The target is a ferritin-like domain-containing protein from Pseudomonadota.

Target sequence: MLYPELFKTMEAVRWNMASDIPWDDFDGSKLSDEQAHTIKMNAITEWAALPATEMFLRDNRGDSDFFCAFMSVWFFEEQKHSLVLIEYLRRFRPELMPTEEELHKVRFEFDPAPELETLMLHFCGEIRLDVNCQ

Starting minibinder: GRRERRRRRRRRLEELQKEMAELRERQVELLKKIFELMDKLQELEAEGDDDDDDEERREEKELKKAVAELMQVNKQQGMVMFRQLLVMEEG

Predicted complex (target, then binder):
Amino acid sequence: MLYPELFKTMEAVRWNMASDIPWDDFDGSKLSDEQAHTIKMNAITEWAALPATEMFLRDNRGDSDFFCAFMSVWFFEEQKHSLVLIEYLRRFRPELMPTEEELHKVRFEFDPAPELETLMLHFCGEIRLDVNCQ
Amino acid sequence: GRRERRRRRRRRLEELQKEMAELRERQVELLKKIFELMDKLQELEAEGDDDDDDEERREEKELKKAVAELMQVNKQQGMVMFRQLLVMEEG
Repeated sequence: MLYPELFKTMEAVRWNMASDIPWDDFDGSKLSDEQAHTIKMNAITEWAALPATEMFLRDNRGDSDFFCAFMSVWFFEEQKHSLVLIEYLRRFRPELMPTEEELHKVRFEFDPAPELETLMLHFCGEIRLDVNCQ
Repeated sequence: GRRERRRRRRRRLEELQKEMAELRERQVELLKKIFELMDKLQELEAEGDDDDDDEERREEKELKKAVAELMQVNKQQGMVMFRQLLVMEEG
């Protein structure tokens, strides 16, 4: 059964990276190279949302089309965590943009695990933006 | 001076890190609830019994609430990340 009202609910609450983040508040020039590299590593780490999405949908495609459709929307929202960091790098440190190859490699470090808690470990990995400023 | 600013920035980043961790814990809880509700709704639909209509409506309402909160948590995580980036730039 399709739940059109559920998708309407998701659309009403979701956020827009371009308009909901006040990008003009950033100076861009004040980050150290060490801090900027930390942002890059977090962007790459958060890219794990993509292979996790692939594994989840592959392993659950026989259950329910609606369930998989819901999960695909939520996975895109999780992908925004990596995309926000990529957008920051594109705007302020374009020389540090992850290459397609660097992002692609994340999928080969991934142990297949169908359980929800294991998936959450891949999506909820701690973002280490507390680079030591000593 | 500079040491005081560095200490304040570190404390702010630690507070934001705690906020992120709390949001992630809530995210796990909400996903578990959503999966349980979806499994239950699938069972109710497979039965096709008229007696299940009121329960199905209640479970659908609970599902909408949990999904709305999950999407809000994702938005809050994005905003925490934005604030973390701002604090890093404050030097």

All structures and binding effects here come from computation, not measurement.

Q: Do the binder edits p.Arg6Leu, p.Met20Tyr, p.Leu70Val and p.Asn74Arg reduce binding to the target?

A: Yes, predicted binding drops, so the starting design remains the current lead. On helix 2, Arg74 trades asparagine's hydrogen bonds to target Trp74 and Glu78 for a salt bridge to Glu78, while the shorter Val70 leaves target Trp74 for Phe70. On helix 1, Tyr20 gains a hydrogen bond to target His81, and position 6 stays peripheral. The lost hydrogen bonds may outweigh the gains.

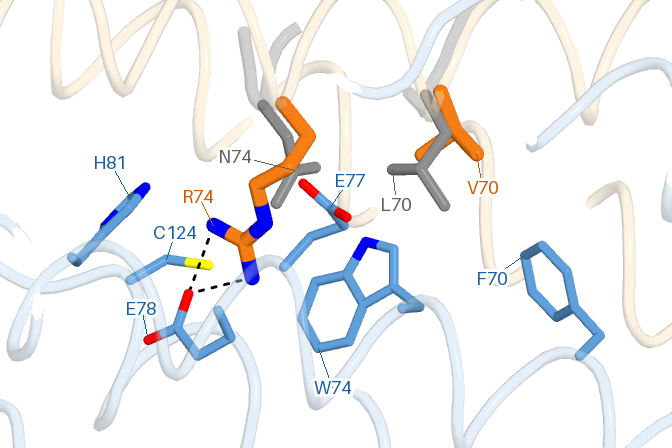
The site of p.Asn74Arg and p.Leu70Val, with old side chains gray, new ones orange, and target residues including Phe70, Trp74 and Glu78 blue. These views use one predicted model apiece and draw its polar contacts as dashes; some don't hold up in repeat predictions, and the text doesn't count them.

Q: Can you tell me whether p.Gln84Lys with p.Leu85Ser improves or worsens binding?

A: This variant is predicted to worsen it. Binder Leu85, on helix 2, fills a hydrophobic patch of target Phe26, Ile39, Leu85 and Tyr88. Serine keeps only Ile39 and adds a hydrogen bond to target Asn42, probably poor compensation. Lys84 loses glutamine's contact with target Leu129, and the binder shifts position.

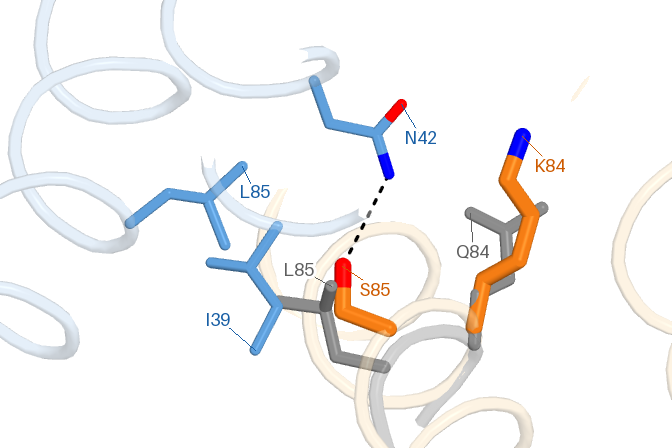
Edits p.Leu85Ser and p.Gln84Lys near target Ile39, Asn42 and Leu85, with the old binder overlaid on the new pose.

Q: How's binding affected by p.Glu60Val, p.Met71Ala, p.Gln77Leu and p.Leu85Met?

A: Very negatively, in the prediction. All four lie on helix 2. Ala71 still touches target Met10 and Val13 but cannot reach Arg14 and Glu77 as methionine does, and Met85 loses target Ile39. Leu77 stays against target His81, and position 60 has no lasting contact. Thinner packing at two sites is a plausible cause.

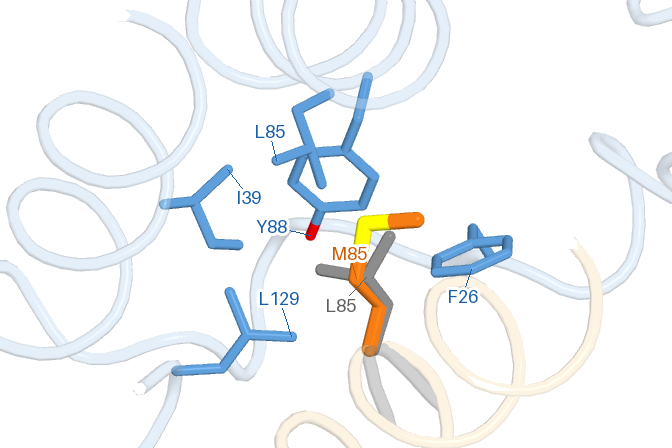
Edit p.Leu85Met among target Phe26, Ile39, Leu85 and Tyr88.

Q: Do p.Leu63Phe, p.Lys64Arg, p.Lys75Leu and p.Met81Leu reduce binding?

A: Yes, predicted binding falls sharply. In the current lead, these helix 2 positions meet target Leu6 (from 63 and 64), Glu5 (a salt bridge from 64), Trp15 (from 75), and His81, Leu85 and Ile127 (from 81). The variant cannot be placed reliably on the target, so there are no new contacts to explain the loss.

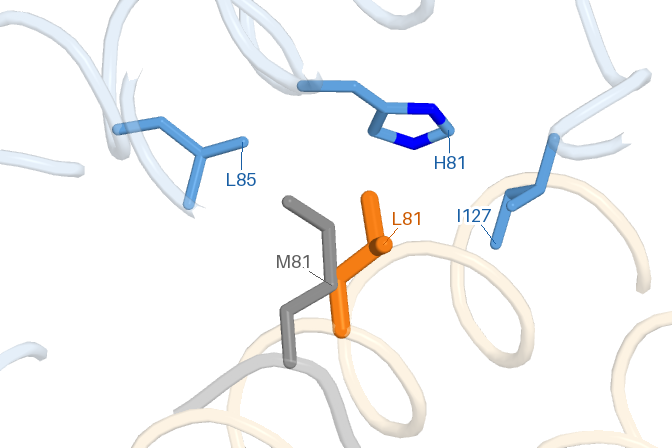
The site of p.Met81Leu, with target His81, Leu85 and Ile127.

Q: Can you tell me whether p.Arg24His with p.Glu89Tyr improves or worsens binding?

A: It worsens the modelled binding. Binder Glu89, at the end of helix 2, hydrogen-bonds to target Tyr88 and the loop backbone at Asp27 and Gly28. Tyrosine keeps the Tyr88 bond but loses both backbone bonds, and its ring may suit the loop poorly. On helix 1, His24 keeps arginine's bond to the backbone of target Cys124 but not Gly125.

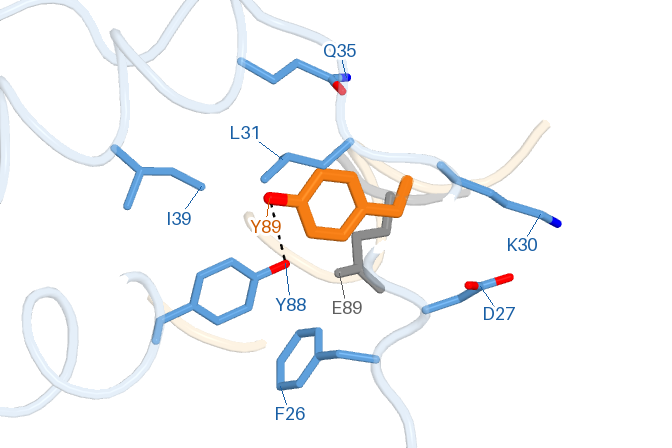
Edit p.Glu89Tyr beside target Phe26, Asp27, Leu31 and Tyr88.

Q: How's binding affected by p.Leu13Phe, p.Arg24Phe, p.Leu41His and p.Glu89Ala?

A: It isn't, really, as far as the prediction goes, and the current lead stays. Ala89 retains only target Phe26. On helix 1, Phe24 rests against target Cys124 and Gly125 without arginine's hydrogen bonds, Phe13 loses target Asp130, and His41 picks up target Leu2. The hydrogen bonds from binder positions 24 and 89 thus look dispensable, unless the new contacts mask their loss.

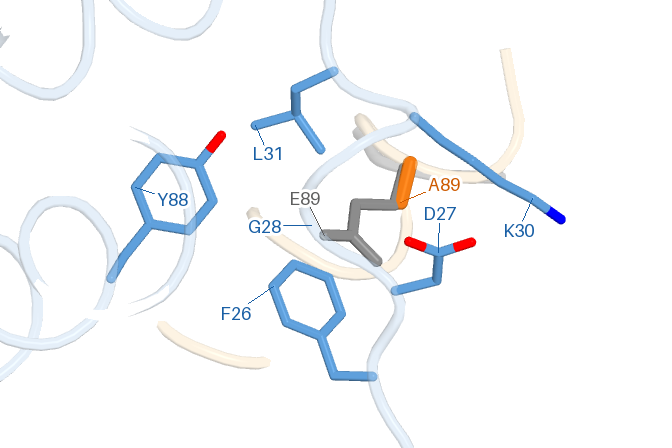
Edit p.Glu89Ala beside target Phe26, Asp27, Gly28 and Tyr88.

Q: Do p.Met81Ile and p.Gln84Arg reduce binding?

A: No, predicted binding holds, though the variant is not adopted. On helix 2, Ile81 keeps methionine's contacts with target His81 and Leu85 while giving up Ile127. Arg84 leaves target Leu129 and only grazes Asn42. A branched hydrophobic side chain seems sufficient at 81.

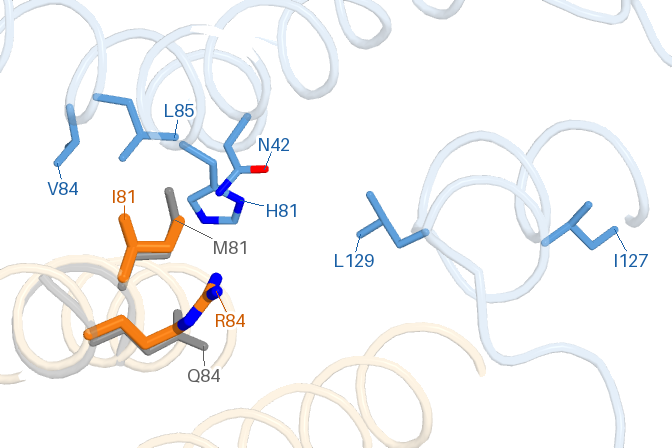
Edits p.Met81Ile and p.Gln84Arg near target Asn42, His81, Leu85 and Leu129.

Q: Can you tell me whether p.Glu60Ser with p.Met81Ala improves or worsens binding?

A: It is expected to worsen it. Alanine at binder position 81 loses target His81, Leu85 and Ile127 and merely brushes Leu129. Position 60 has no stable contact before or after, so the likelier cause is the space left by shrinking methionine to a methyl group.

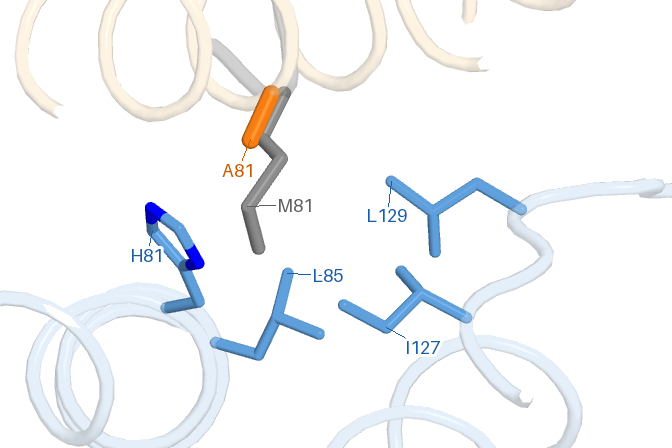
Edit p.Met81Ala with target His81, Leu85, Ile127 and Leu129.

Q: How's binding affected by p.Gln27Tyr and p.Glu89Phe?

A: Negatively, and by a wide predicted margin. On helix 1, Tyr27 keeps glutamine's hydrogen bond to target Glu78 and adds one to Trp74, but loses Met120. Phe89 lies against target Phe26, Lys30, Leu31, Gln35 and Tyr88, with none of glutamate's hydrogen bonds. Since the variant with Ala89 holds up, poorly fitting bulk is a likelier explanation than missing bonds, though either ring could be responsible.

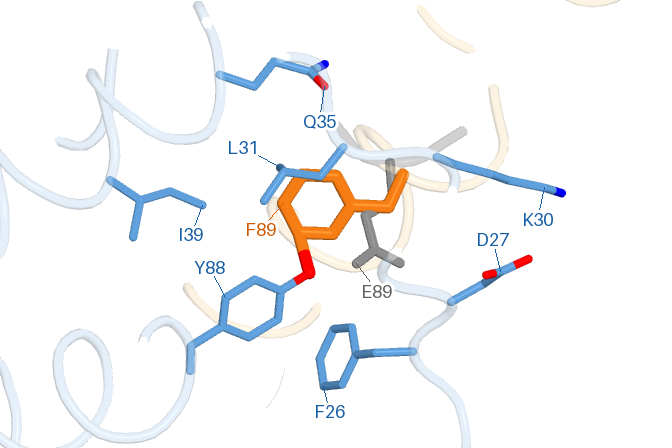
Edit p.Glu89Phe among target Phe26, Lys30, Leu31, Gln35 and Tyr88.

Q: Do p.Leu13Tyr, p.Arg24Tyr, p.Val67Asn and p.Glu89Tyr reduce binding?

A: Yes, severely in the prediction, and no dependable pose emerges. In the current lead, Val67 on helix 2 sits against target Leu6, Met10 and Phe70, a greasy setting that should suit asparagine badly. The tyrosines replace residues facing target Asp130, Cys124 and the Asp27 loop, so the blame cannot be assigned to one edit.

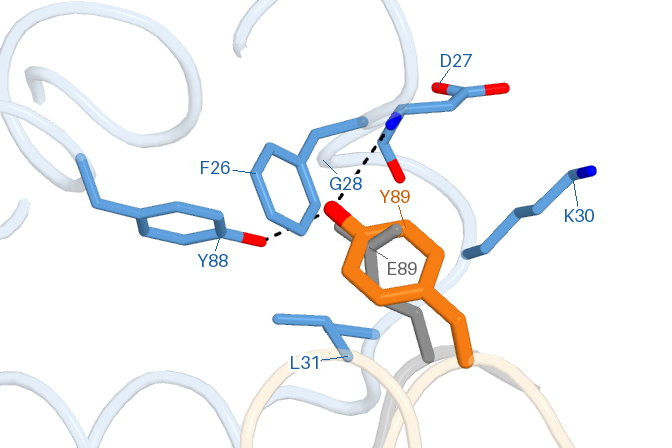
The site of p.Glu89Tyr, with target Phe26, Asp27, Gly28 and Tyr88.

Q: Can you tell me whether p.Lys64Ser, p.Lys75Glu, p.Gln77Val and p.Glu89Asp improve or worsen binding?

A: They worsen computed binding greatly. Ser64 gives up lysine's salt bridge to target Glu5. Glu75 still touches target Trp15 but brings negative charge to an acidic protein. Val77 stays on target His81, and Asp89 keeps glutamate's hydrogen bonds while losing target Leu31. Removing two positive charges from helix 2 may matter, but the contacts hardly explain so large a drop.

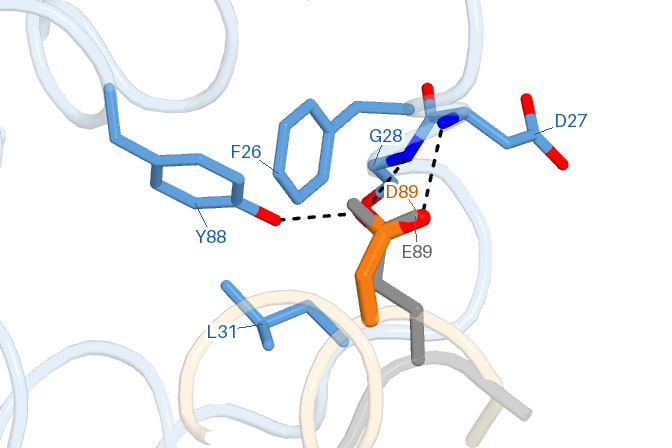
Edit p.Glu89Asp beside target Phe26, Asp27, Gly28 and Tyr88.

Q: How's binding affected by p.Arg24Lys, p.Asn74Phe, p.Gly78Ala and p.Leu85Ile?

A: Hardly at all in the model, so the starting design is still the current lead. Lys24 and Phe74 lose their predecessors' hydrogen bonds, but Lys24 touches target Cys124 and Phe74 rests on target Trp74 and Glu77. Ala78 adds a methyl against target Trp15, and Ile85 retains target Phe26, Ile39 and Tyr88. New packing may offset the lost polar contacts.

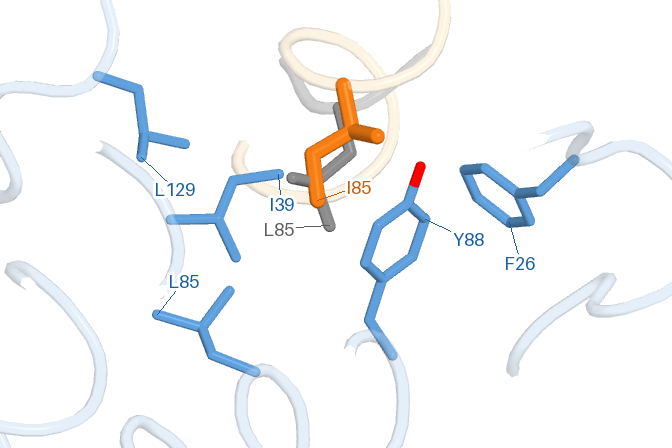
Edit p.Leu85Ile among target Phe26, Ile39, Leu85 and Tyr88.

Q: Do p.Lys64Arg and p.Asn74Glu reduce binding?

A: No, they increase predicted binding, and this variant becomes the current lead. Glu74 hydrogen-bonds to target Trp74 and His81 and makes a backbone-mediated bond with Trp15, while binder Gln77 gains a bond to the same histidine. This network may outweigh the repulsion from nearby target Glu78. Arg64 touches target Glu5 and Leu6 without lysine's salt bridge. Position 74 looks the likelier source of the gain, but neither edit is tested alone.

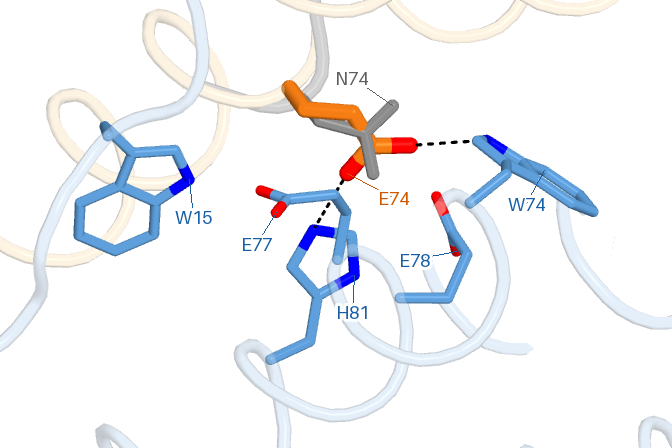
Edit p.Asn74Glu among target Trp15, Trp74, Glu77, Glu78 and His81.

Q: Can you tell me whether p.Gln17Ala, p.Met38Phe, p.Met81Ile and p.Phe82Tyr improve or worsen binding?

A: They improve it in the prediction, and all four carry forward into the current lead. On helix 1, Phe38 adds target Phe66 to methionine's partners Phe67 and Phe70, joining an aromatic cluster. On helix 2, Tyr82 keeps phenylalanine's packing on target Ile21, Pro22 and Phe26, and its hydroxyl allows a hydrogen bond to Asp25. Ile81 stays on target His81 and exchanges Leu85 for Val84. Position 17 makes no lasting contact either way. Both new rings plausibly help, though the credit is shared.

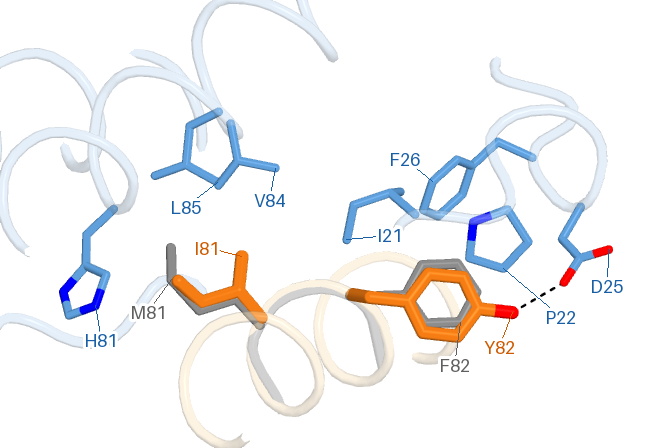
Edits p.Phe82Tyr and p.Met81Ile with target Ile21, Pro22, Asp25, Phe26, His81 and Val84.

Q: How's binding affected by p.Gln27Arg, p.Lys32Arg, p.Met71Phe and p.Leu85Ile?

A: It isn't, much: the prediction is level and the edits are not kept. Arg27 forms a salt bridge to target Glu78, but binder Arg24 loses its own, so one may simply replace the other. Phe71 keeps methionine's contacts and adds target Val73. Ile85 again holds most of its hydrophobic patch, and position 32 has no steady partner.

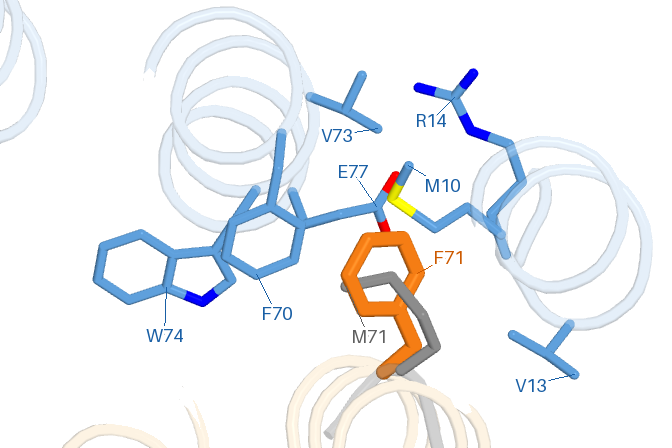
Edit p.Met71Phe among target Met10, Val13, Arg14, Val73, Trp74 and Glu77.

Q: Do p.Arg64Met, p.Gly78Met, p.Leu86Val and p.Met88His reduce binding?

A: Yes, modelled binding weakens. Val86 loses target Asp25, and His88 packs on target Thr38 and Ile39 but no longer on Gln35. Met64 gains packing but has no positive charge to offer target Glu5. Met78 pushes in among target Trp15, Lys80, His81 and Val84, where glycine leaves room. Its bulk may disturb the neighbouring network, since binder Glu74 and Gln77 each lose a hydrogen bond.

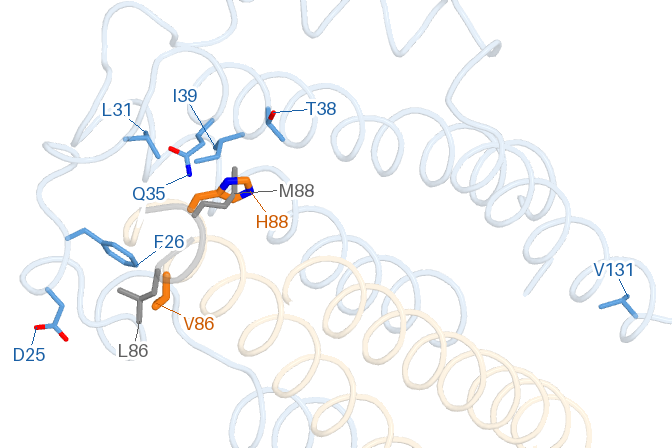
Edits p.Met88His and p.Leu86Val near target Asp25, Phe26, Gln35, Thr38 and Ile39.

Q: Can you tell me whether p.Ala17Gln, p.Arg24Glu, p.Leu31Gly and p.Glu56Asp improve or worsen binding?

A: Neither; the variant looks neutral in the prediction, and the current lead stands. Glu24 gives up arginine's bonds to target Glu78 and His81 and sits near the like-charged Glu126. Gly31 all but abandons target Trp74 and Met120. Gln17 reaches target Asp130, Asp56 grazes target Met1, and binder Phe35 gains target Arg61 and Trp74. These small gains do not readily explain the tolerance, but this stretch of helix 1 seems forgiving.

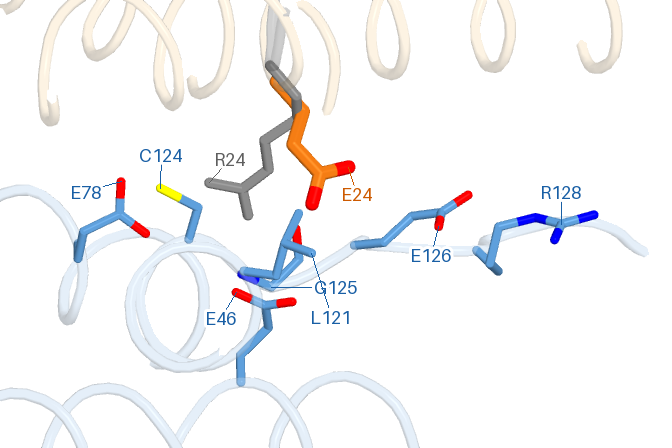
Edit p.Arg24Glu with target Glu78, Cys124 and Glu126.

Q: How's binding affected by p.Glu74Leu, p.Gln84Asn, p.Leu85His and p.Leu86Phe?

A: Negatively, according to the model. Leu74 packs on target Trp74, Glu77 and Glu78 but cannot make glutamate's side-chain hydrogen bonds. His85 bonds to target Asn42 and loses Phe26 and Tyr88, much as serine does. The larger Phe86 reaches into that hydrophobic patch, apparently without making up the loss. Position 84 has no lasting contact.

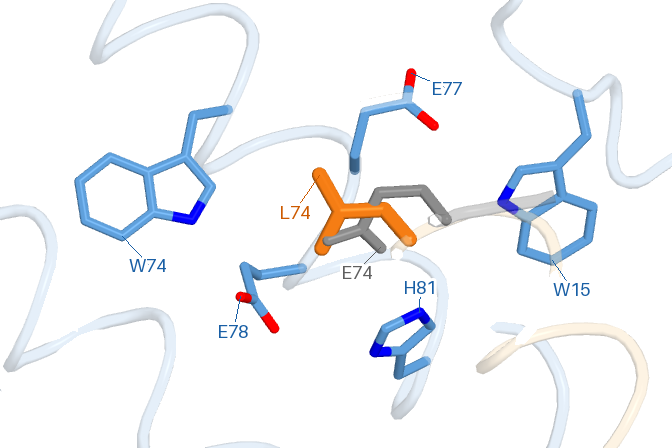
Edit p.Glu74Leu among target Trp15, Trp74, Glu77, Glu78 and His81.

Q: Do p.Arg64Ala and p.Glu74Ile reduce binding?

A: Yes, they lower predicted binding, and the current lead is retained. Ala64 no longer reaches target Glu5. Ile74 keeps a backbone-mediated bond with target His81 but loses the bonds to Trp15 and Trp74, and binder Arg24 lets go of target Glu78 and His81. As with leucine, an aliphatic side chain seems unable to sustain this polar network, though the edit at 64 may contribute.

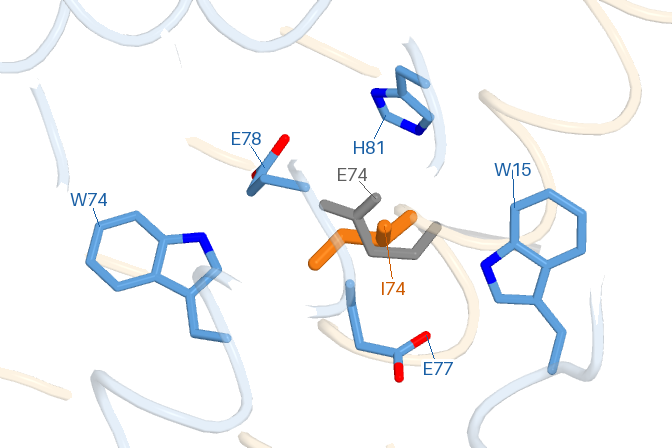
Edit p.Glu74Ile among target Trp15, Trp74, Glu77, Glu78 and His81.

The best design overall carries p.Gln17Ala, p.Met38Phe, p.Lys64Arg, p.Asn74Glu, p.Met81Ile and p.Phe82Tyr. Its interface is modelled confidently, and it is predicted to bind far better than the starting design.

Final sequence: GRRERRRRRRRRLEELAKEMAELRERQVELLKKIFELFDKLQELEAEGDDDDDDEERREEKELRKAVAELMQVEKQQGMVIYRQLLVMEEG

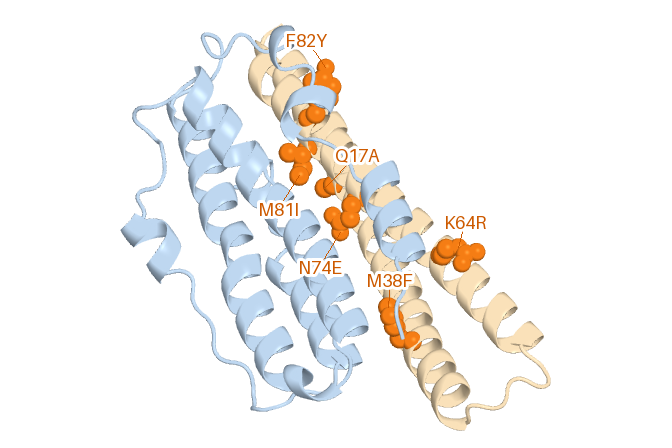
The final complex, with the target pale blue, the binder pale orange, and side chains that differ from the start as orange spheres.

For this target, the predictions favor hydrophobic packing on either side of a polar centre, mostly supplied by helix 2. At one end, binder Ile34, Phe35, Phe38, Val67 and Leu70 cover the aromatic surface around target Phe67 and Phe70, with a large nonpolar residue at 71 against target Met10 and Val13. At the other, the predictions favor isoleucine or methionine at binder 81, tyrosine at 82 to reach target Asp25, and leucine or isoleucine at 85 against target Phe26, Ile39 and Tyr88. In the centre, they favor binder Glu74 and Gln77 hydrogen-bonding to target His81, with Glu74 also engaging target Trp74. A long basic residue at binder 64 suits target Glu5, while position 24 accepts varied chemistry.

The predictions disfavor variants with alanine at binder 71 or 81, polar residues at 67 or 85, arginine or aliphatic residues at 74, a long side chain at 78, or an aromatic ring at 89. Because every variant combines edits, these preferences are inferences, and extra contacts alone do not ensure better predicted binding.